Mutational analysis of a minibinder against a ferredoxin subunit

The target was the non-heme iron oxygenase ferredoxin subunit from Acidobacteriota.

Target sequence: MGRLIKVANKSDLESGNGLCIEVDGRAIAVFNVNGEYFALDNTCIHRGGPLGEGFVDTVNCTVQCPWHGWIYSLQTGEATFNPGSKVEKFAVLVEGEDIKVEFD

Starting binder sequence: MSEEIREKVIDIVMKIRSREDYDRIMTELKAKAEGSPEMKLIYERVQFYAVFGLYKVAAGVSPEEIRRELEEYIDEMEPELQ

In silico complex, binder last:
């Protein structure tokens, strides 16, 4: 049974952007790609770079870490060029103007 | 990555000078990548390297210097890809 935690308002997160928020001591990155929302662990597997500050690719639905360029699918959390590596993905629910993330 | 493909990747990345360029060119490359392993590799490498170039454009770095820095960056990063 998952917990839903509000992480942002829709007005705070425009398409093509990401943000980082801390929930229960965990850094979570949340992204908007053309009105669809995605959430990943904020910590890049490579060297810990902040994915929420990365380049959001709305064509491929990915984010590229700003430190060393690792690219992650927003849909799965998988690293595009480093098979076998992924960050945790969280389910996102939008209720009215609230963006919520599901935690176990 | 062969030298021929490397040069194609560099040439394409150098054309990407804005988010609008990125979106347009990546859409075109994605369409060409279907059924072509060579185009798929070019597409993936352009995806990886284009943002490096965009940051340099934003910093006011000249195209000649961007190309030189991009070549060095490719040499640094290629061993880590795959």
């Amino acid at each position: 049974m998952g917990r839903l935690i509000k992480v942002a308002n829709k007005s705070d997160l425009e398409s093509g952007n990401g943000l980082c928020i801390e929930v229960d001591g965990r850094a979570i990155a949340v992204f908007n790609v053309n009105g669809e929302y995605f959430a990943l662990d904020n910590t890049c597997i490579h060297r810990g770079g902040p994915l929420g500050e990365g380049f959001v690719d709305t064509v491929n639905c990915t984010v590229q870490c700003p430190w060393h360029g690792w690219i992650y699918s927003l849909q799965t959390g998988e690293a595009t060029f480093n098979p076998g590596s992924k960050v945790e993905k969280f389910a996102v629910l939008v209720e009215g103007e609230d963006i919520k993330v599901e935690f176990d | 990555m062969s030298e021929e493909i490397r040069e194609k990747v560099i040439d394409i990345v150098m054309k990407i000078r804005s988010r609008e360029d990125y979106d347009r060119i990546m859409t075109e490359l994605k369409a060409k990548a279907e059924g072509s392993p060579e185009m798929k590799l070019i597409y993936e490498r352009v995806q990886f390297y284009a943002v490096f170039g965009l940051y340099k454009v934003a910093a006011g770095v000249s195209p000649e210097e961007i190309r030189r820095e991009l070549e060095e960056y490719i040499d640094e990063m290629e061993p880590e890809l795959q």

All structures and binding changes were computed, not measured, and reflect a prediction of each variant's interface.

1. The first mutant combined D23N and T27I in binder helix 2, where D23 rested against target V59 and T27 only grazed it. It was predicted to outperform the starting design and became the template, the best design so far and the basis for further mutation. N23 and I27 both lay against V59. Removing a charge and adding hydrocarbon probably suited this nonpolar loop residue, although the two contributions were not separated.

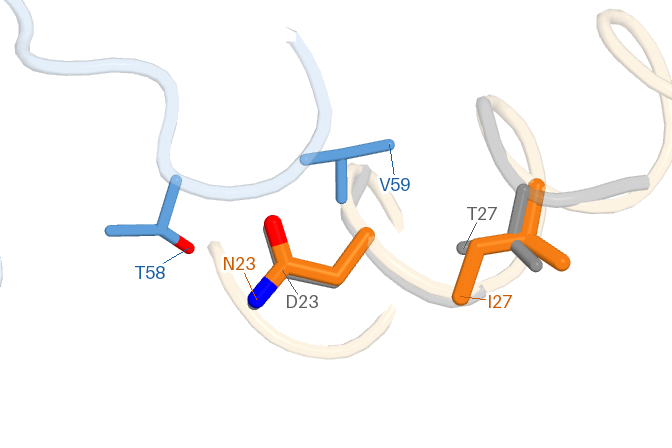
D23N and T27I near target T58 and V59, with old side chains in gray, new ones in orange and target residues in blue. In every panel, a dashed line is a polar contact in that particular model; the text follows the consensus of the predictions, so the two can differ.

2. F48Y and V51W altered helix 3. F48 contacted target G69, I71 and F81 and hydrogen-bonded through its backbone to Q64, while V51 met target F55 and Q64. Introducing the pair gave looser predicted binding, and the template was kept. Y48 added hydrogen bonds to the backbone of target H68 and G69, and W51 reached P66 and G69. These gains did not explain the result; burying a hydroxyl or fitting a larger ring may have carried a cost.

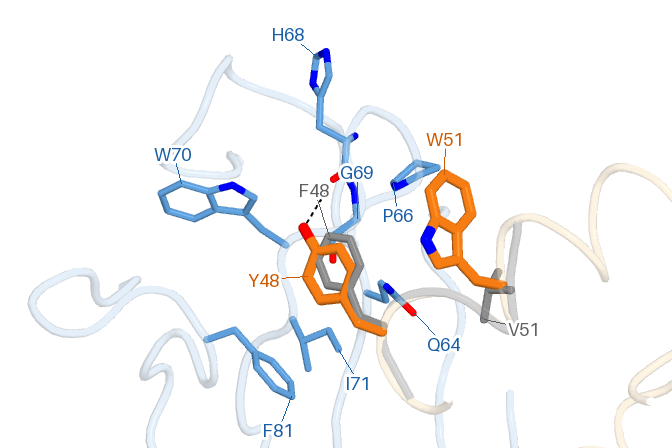
F48Y and V51W with target Q64, P66, H68, G69, W70, I71 and F81.

3. Y55H (helix 3) and Y73G (helix 4) replaced tyrosines that brushed target F55 and P66, and H68 and G69, respectively. The target was predicted to find this mutant a looser partner, and it was dropped. Neither new residue held a steady contact. Glycine may also have destabilized helix 4, but neither mutation was tested alone.

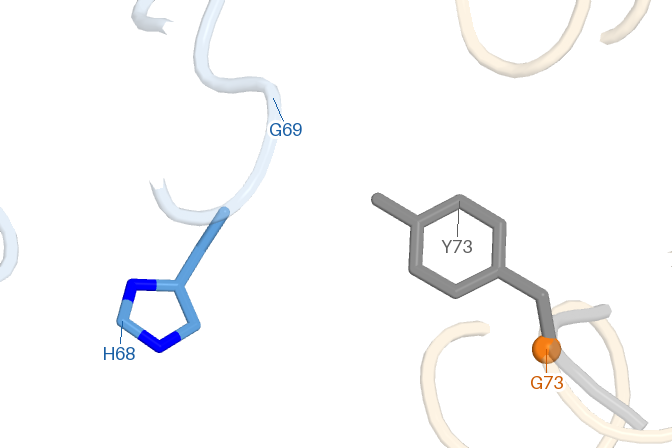
Y73G with target H68 and G69.

4. D75E lengthened a helix 4 residue that had no lasting contact with the target. The change was neutral for predicted binding and was not retained. E75 also stayed clear of the target, as might be expected of a conservative exchange outside the interface.

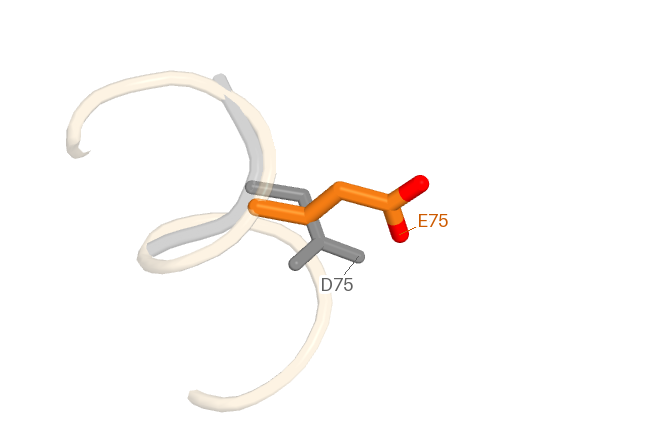
D75E, with no target residue close enough to be drawn.

5. Y55K replaced the helix 3 tyrosine that lightly touched target F55 and P66. Predicted binding improved, and this mutant became the template. K55 formed a hydrogen bond to the backbone of target P66. The long, flexible lysine apparently delivered a donor to a carbonyl that the tyrosine had left unused.

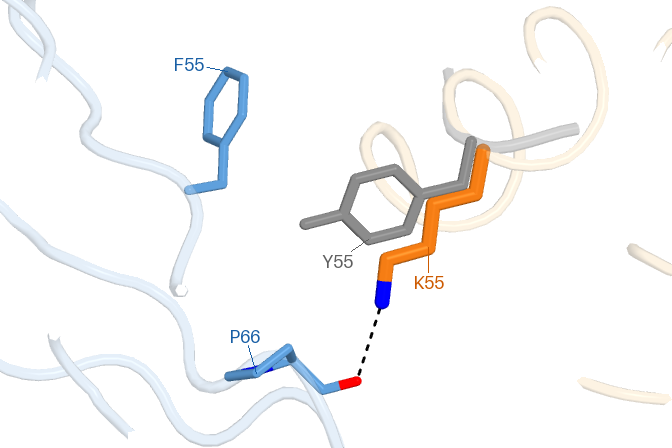
Y55K with target F55 and P66.

6. R19Q (helix 2) was paired with L81I (helix 4). R19 lay against target F55 and hydrogen-bonded to the backbone of V56, while L81 rested on target F81. The prediction placed this mutant far below the template, which was kept. Q19 still met F55 but lost the hydrogen bond, I81 only skimmed target F81, and binder L54 lost contact with F55. The shorter, neutral glutamine probably could not replace arginine as a donor, though I81 may have contributed.

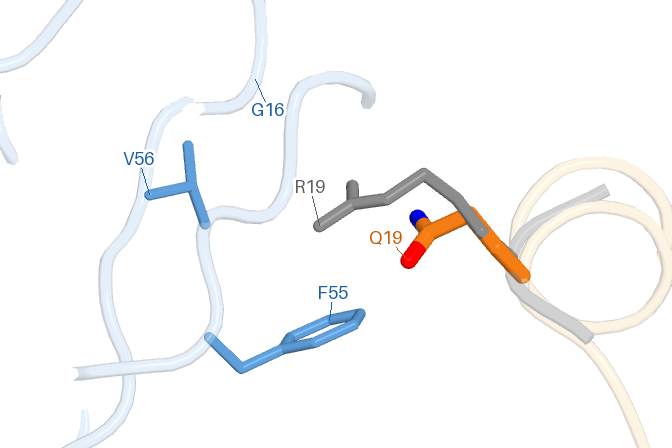
R19Q with target G16, F55 and V56.

7. R19M and K30N, both in helix 2, replaced the arginine that engaged target F55 and V56 and a lysine that grazed V59 and N60. The mutant was predicted to underperform the template by a wide margin and was dropped. M19 kept the F55 contact, but its side chain had no donor for V56, and N30 made no steady contact. Binder N23 and I27 left V59, and L54 left F55, while binder M77 and E80 reached target H68 and H46. This suggested that the binder had shifted after losing an anchor.

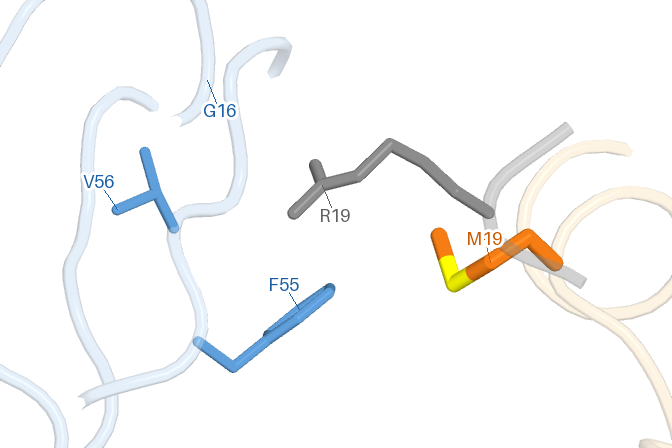
R19M with target G16, F55 and V56.

8. V57L enlarged a helix 3 residue that did not steadily touch the target. Its introduction left predicted binding about the same, and the template was unchanged. L57 made no lasting contact either. Binder L54 lost its contact with target F55, which suggested that this contact contributed little.

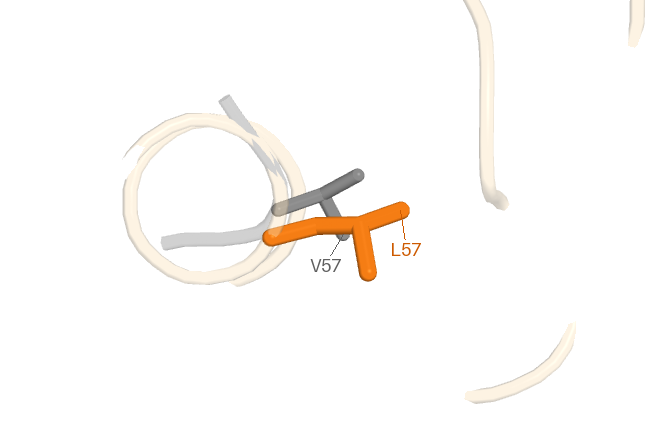
V57L, with no target residue near enough to be shown.

9. Y73P replaced the helix 4 tyrosine that brushed target H68. The target was predicted to find this mutant a far looser partner, and it was discarded. P73 had no stable contact, and binder F48 lost its contact with target I71. Proline lacks a backbone amide hydrogen and may have distorted helix 4, disturbing the neighboring binding surface.

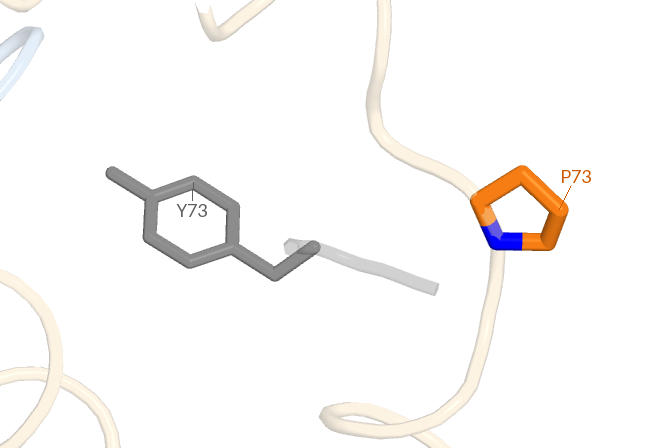
Y73P, with the old binder laid onto the new pose and no target residue close enough to be drawn.

10. L81F exchanged the helix 4 leucine that lay against target F81. The change was about neutral for predicted binding and was not carried forward. The new phenylalanine met the same target ring, so an aromatic side chain seemed to offer nothing beyond the nonpolar contact of leucine.

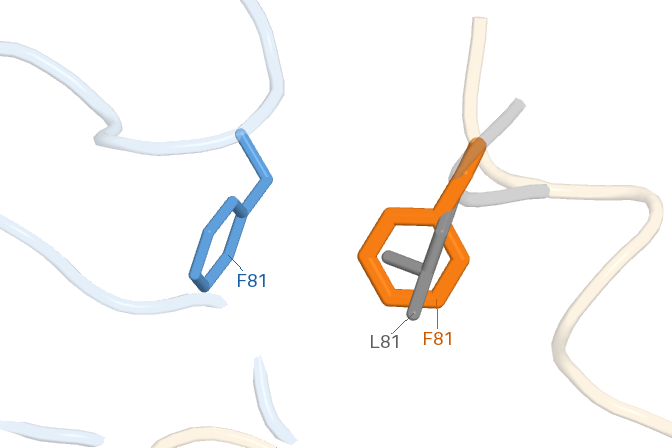
Binder mutation L81F with target F81.

11. F48S and V51Y changed the helix 3 residues that together covered target F55, Q64, G69, I71 and F81. Predicted binding suffered, and the template was kept. S48 retained only the backbone hydrogen bond to Q64, Y51 touched only F55, and binder K55 lost its bond to P66. Serine probably left the nonpolar patch uncovered, though the larger residue at position 51 may have shared responsibility.

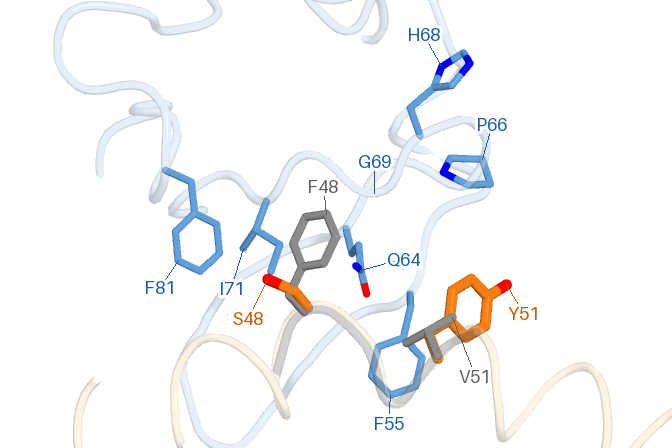
F48S and V51Y with target F55, Q64, P66, H68, G69, I71 and F81.

12. R19Q was tested alone, replacing the arginine that contacted target F55 and the V56 backbone. It was predicted to rank far below the template and was dropped. Q19 again kept the F55 contact without the hydrogen bond. This mutation was thus sufficient for a large loss like that of mutant 6, probably through removal of the bond, the positive charge or both.

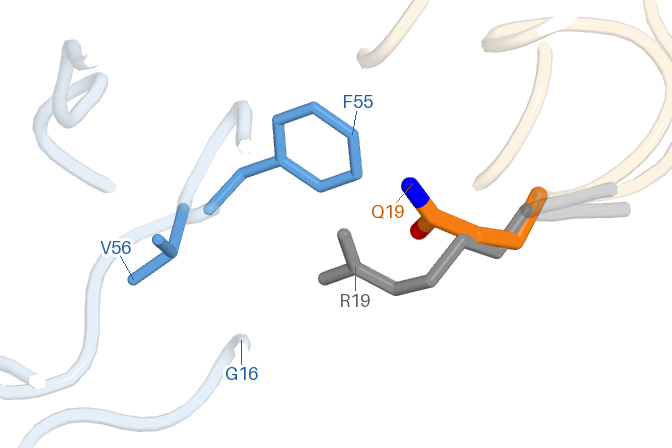
R19Q alone, with target G16, F55 and V56.

13. E44R and F48H altered helix 3, where E44 touched target F81 and F48 covered G69, I71 and F81. With both in place, the binder was predicted to underperform the template, which was kept. R44 still met F81. H48 retained F81 and the backbone bond to Q64, and it hydrogen-bonded to the G69 backbone, but it no longer lay against G69 or I71. A smaller, polar ring probably suited this patch less well, although the charge reversal at position 44 could also have mattered.

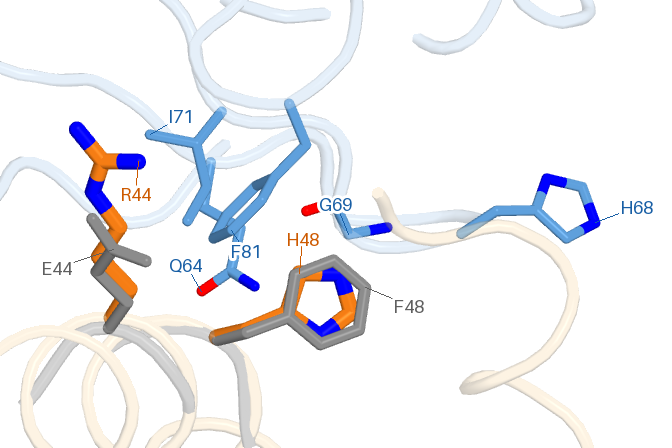
F48H and E44R with target Q64, H68, G69, I71 and F81.

14. Y73H replaced the helix 4 tyrosine at the edge of target H68. Its introduction gave essentially steady predicted binding, and it was not retained. H73 had no lasting target contact. The light touch on H68 therefore seemed dispensable, and the losses in the glycine and proline mutants were more plausibly linked to helix disruption than to that contact.

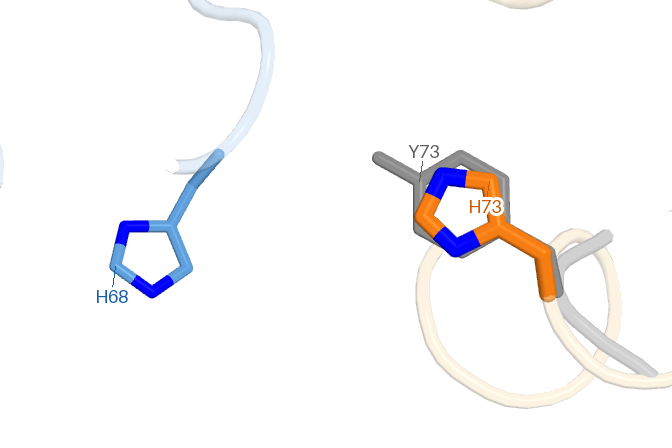
Y73H with target H68.

15. Y22R (helix 2) was combined with E44Y (helix 3). Y22 lay against target F55 and D57 and hydrogen-bonded to D57, while E44 touched target F81. The target was predicted to find this mutant a much looser partner, and it was dropped. No reliable binding arrangement emerged, so new contacts could not be assigned. Losing the combined ring contact and hydrogen bond of Y22 was a plausible cause, but E44Y could not be excluded.

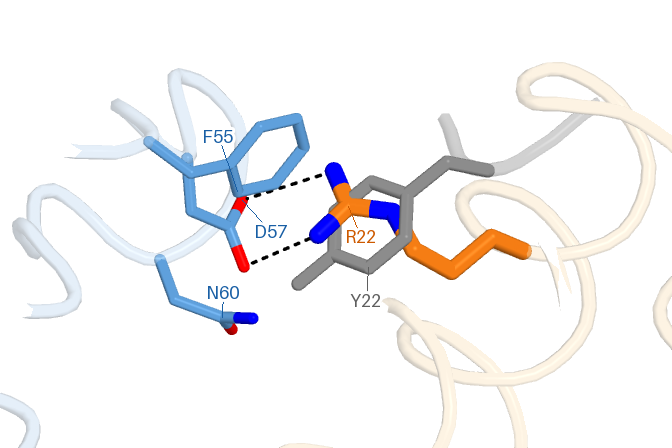
Y22R with target F55, D57 and N60.

16. Q47S and K55V shortened two helix 3 residues: Q47 contacted target I71, and K55 hydrogen-bonded to the P66 backbone. The pair greatly hurt predicted binding, and the template was kept. S47 only grazed target Q64, I71 and F81, and V55 made no steady contact. Both side chains were probably too short for their former roles, and valine also lacked a side-chain donor.

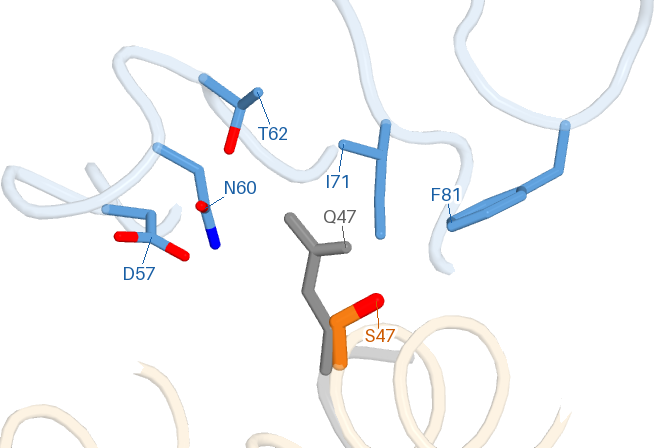
Q47S with target D57, N60, T62, I71 and F81.

17. R19K (helix 2) was paired with Y43H (helix 3). R19 engaged target F55 and the V56 backbone, and Y43 hydrogen-bonded to target N60. Predicted binding improved, and this mutant became the template. K19 kept both interactions and added a hydrogen bond to the backbone of target G16, while H43 preserved the bond to N60. Binder K30 and Q47 gained hydrogen bonds to the target V59 backbone and D57, respectively. Unlike glutamine or methionine, lysine retained a long, positively charged donor, which probably suited these carbonyls, but the gain could not be assigned to either mutation alone.

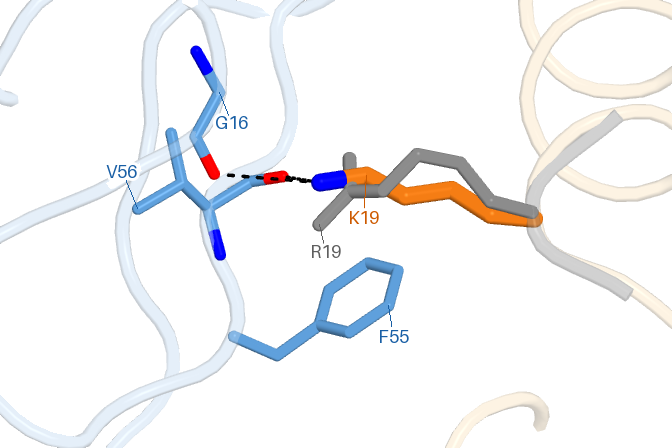
R19K with target G16, F55 and V56.

Mutant 17 was the best design overall. It carried R19K, D23N, T27I, Y43H and Y55K, had a confidently modelled interface and was predicted to bind far better than the starting design.

Final binder sequence: MSEEIREKVIDIVMKIRSKEDYNRIMIELKAKAEGSPEMKLIHERVQFYAVFGLKKVAAGVSPEEIRRELEEYIDEMEPELQ

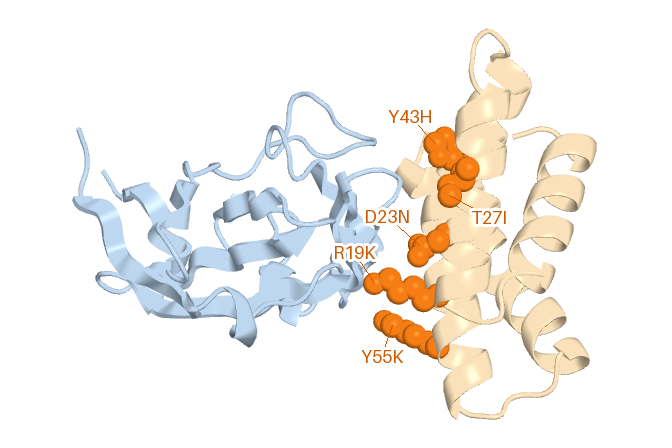
The final complex, with the target in pale blue, the binder in pale orange and side chains that differ from the start as orange spheres.

For this target, the predictions favored long, positively charged donors aimed at backbone carbonyls: lysine or arginine at binder position 19 for target V56, with lysine also reaching G16, and lysine at position 55 for target P66. The best design covered target F55 with Y22 and V51, target G69, I71 and F81 with F48, and target V59 with N23, M26 and I27. Polar side chains completed the interface, with Y22 bonding to target D57, Q47 to D57 and T62, H43 to N60, and K30 to the V59 backbone. Leucine and phenylalanine served about equally at binder position 81, and conservative changes at positions 57 and 75 made little difference.

The predictions disfavored neutral residues at position 19 and proline at position 73. On the weaker evidence of paired mutations, they also argued against glycine at 73, replacing Y22 or F48, enlarging V51, and shortening Q47 or K55. Extra contacts alone did not ensure better predicted binding.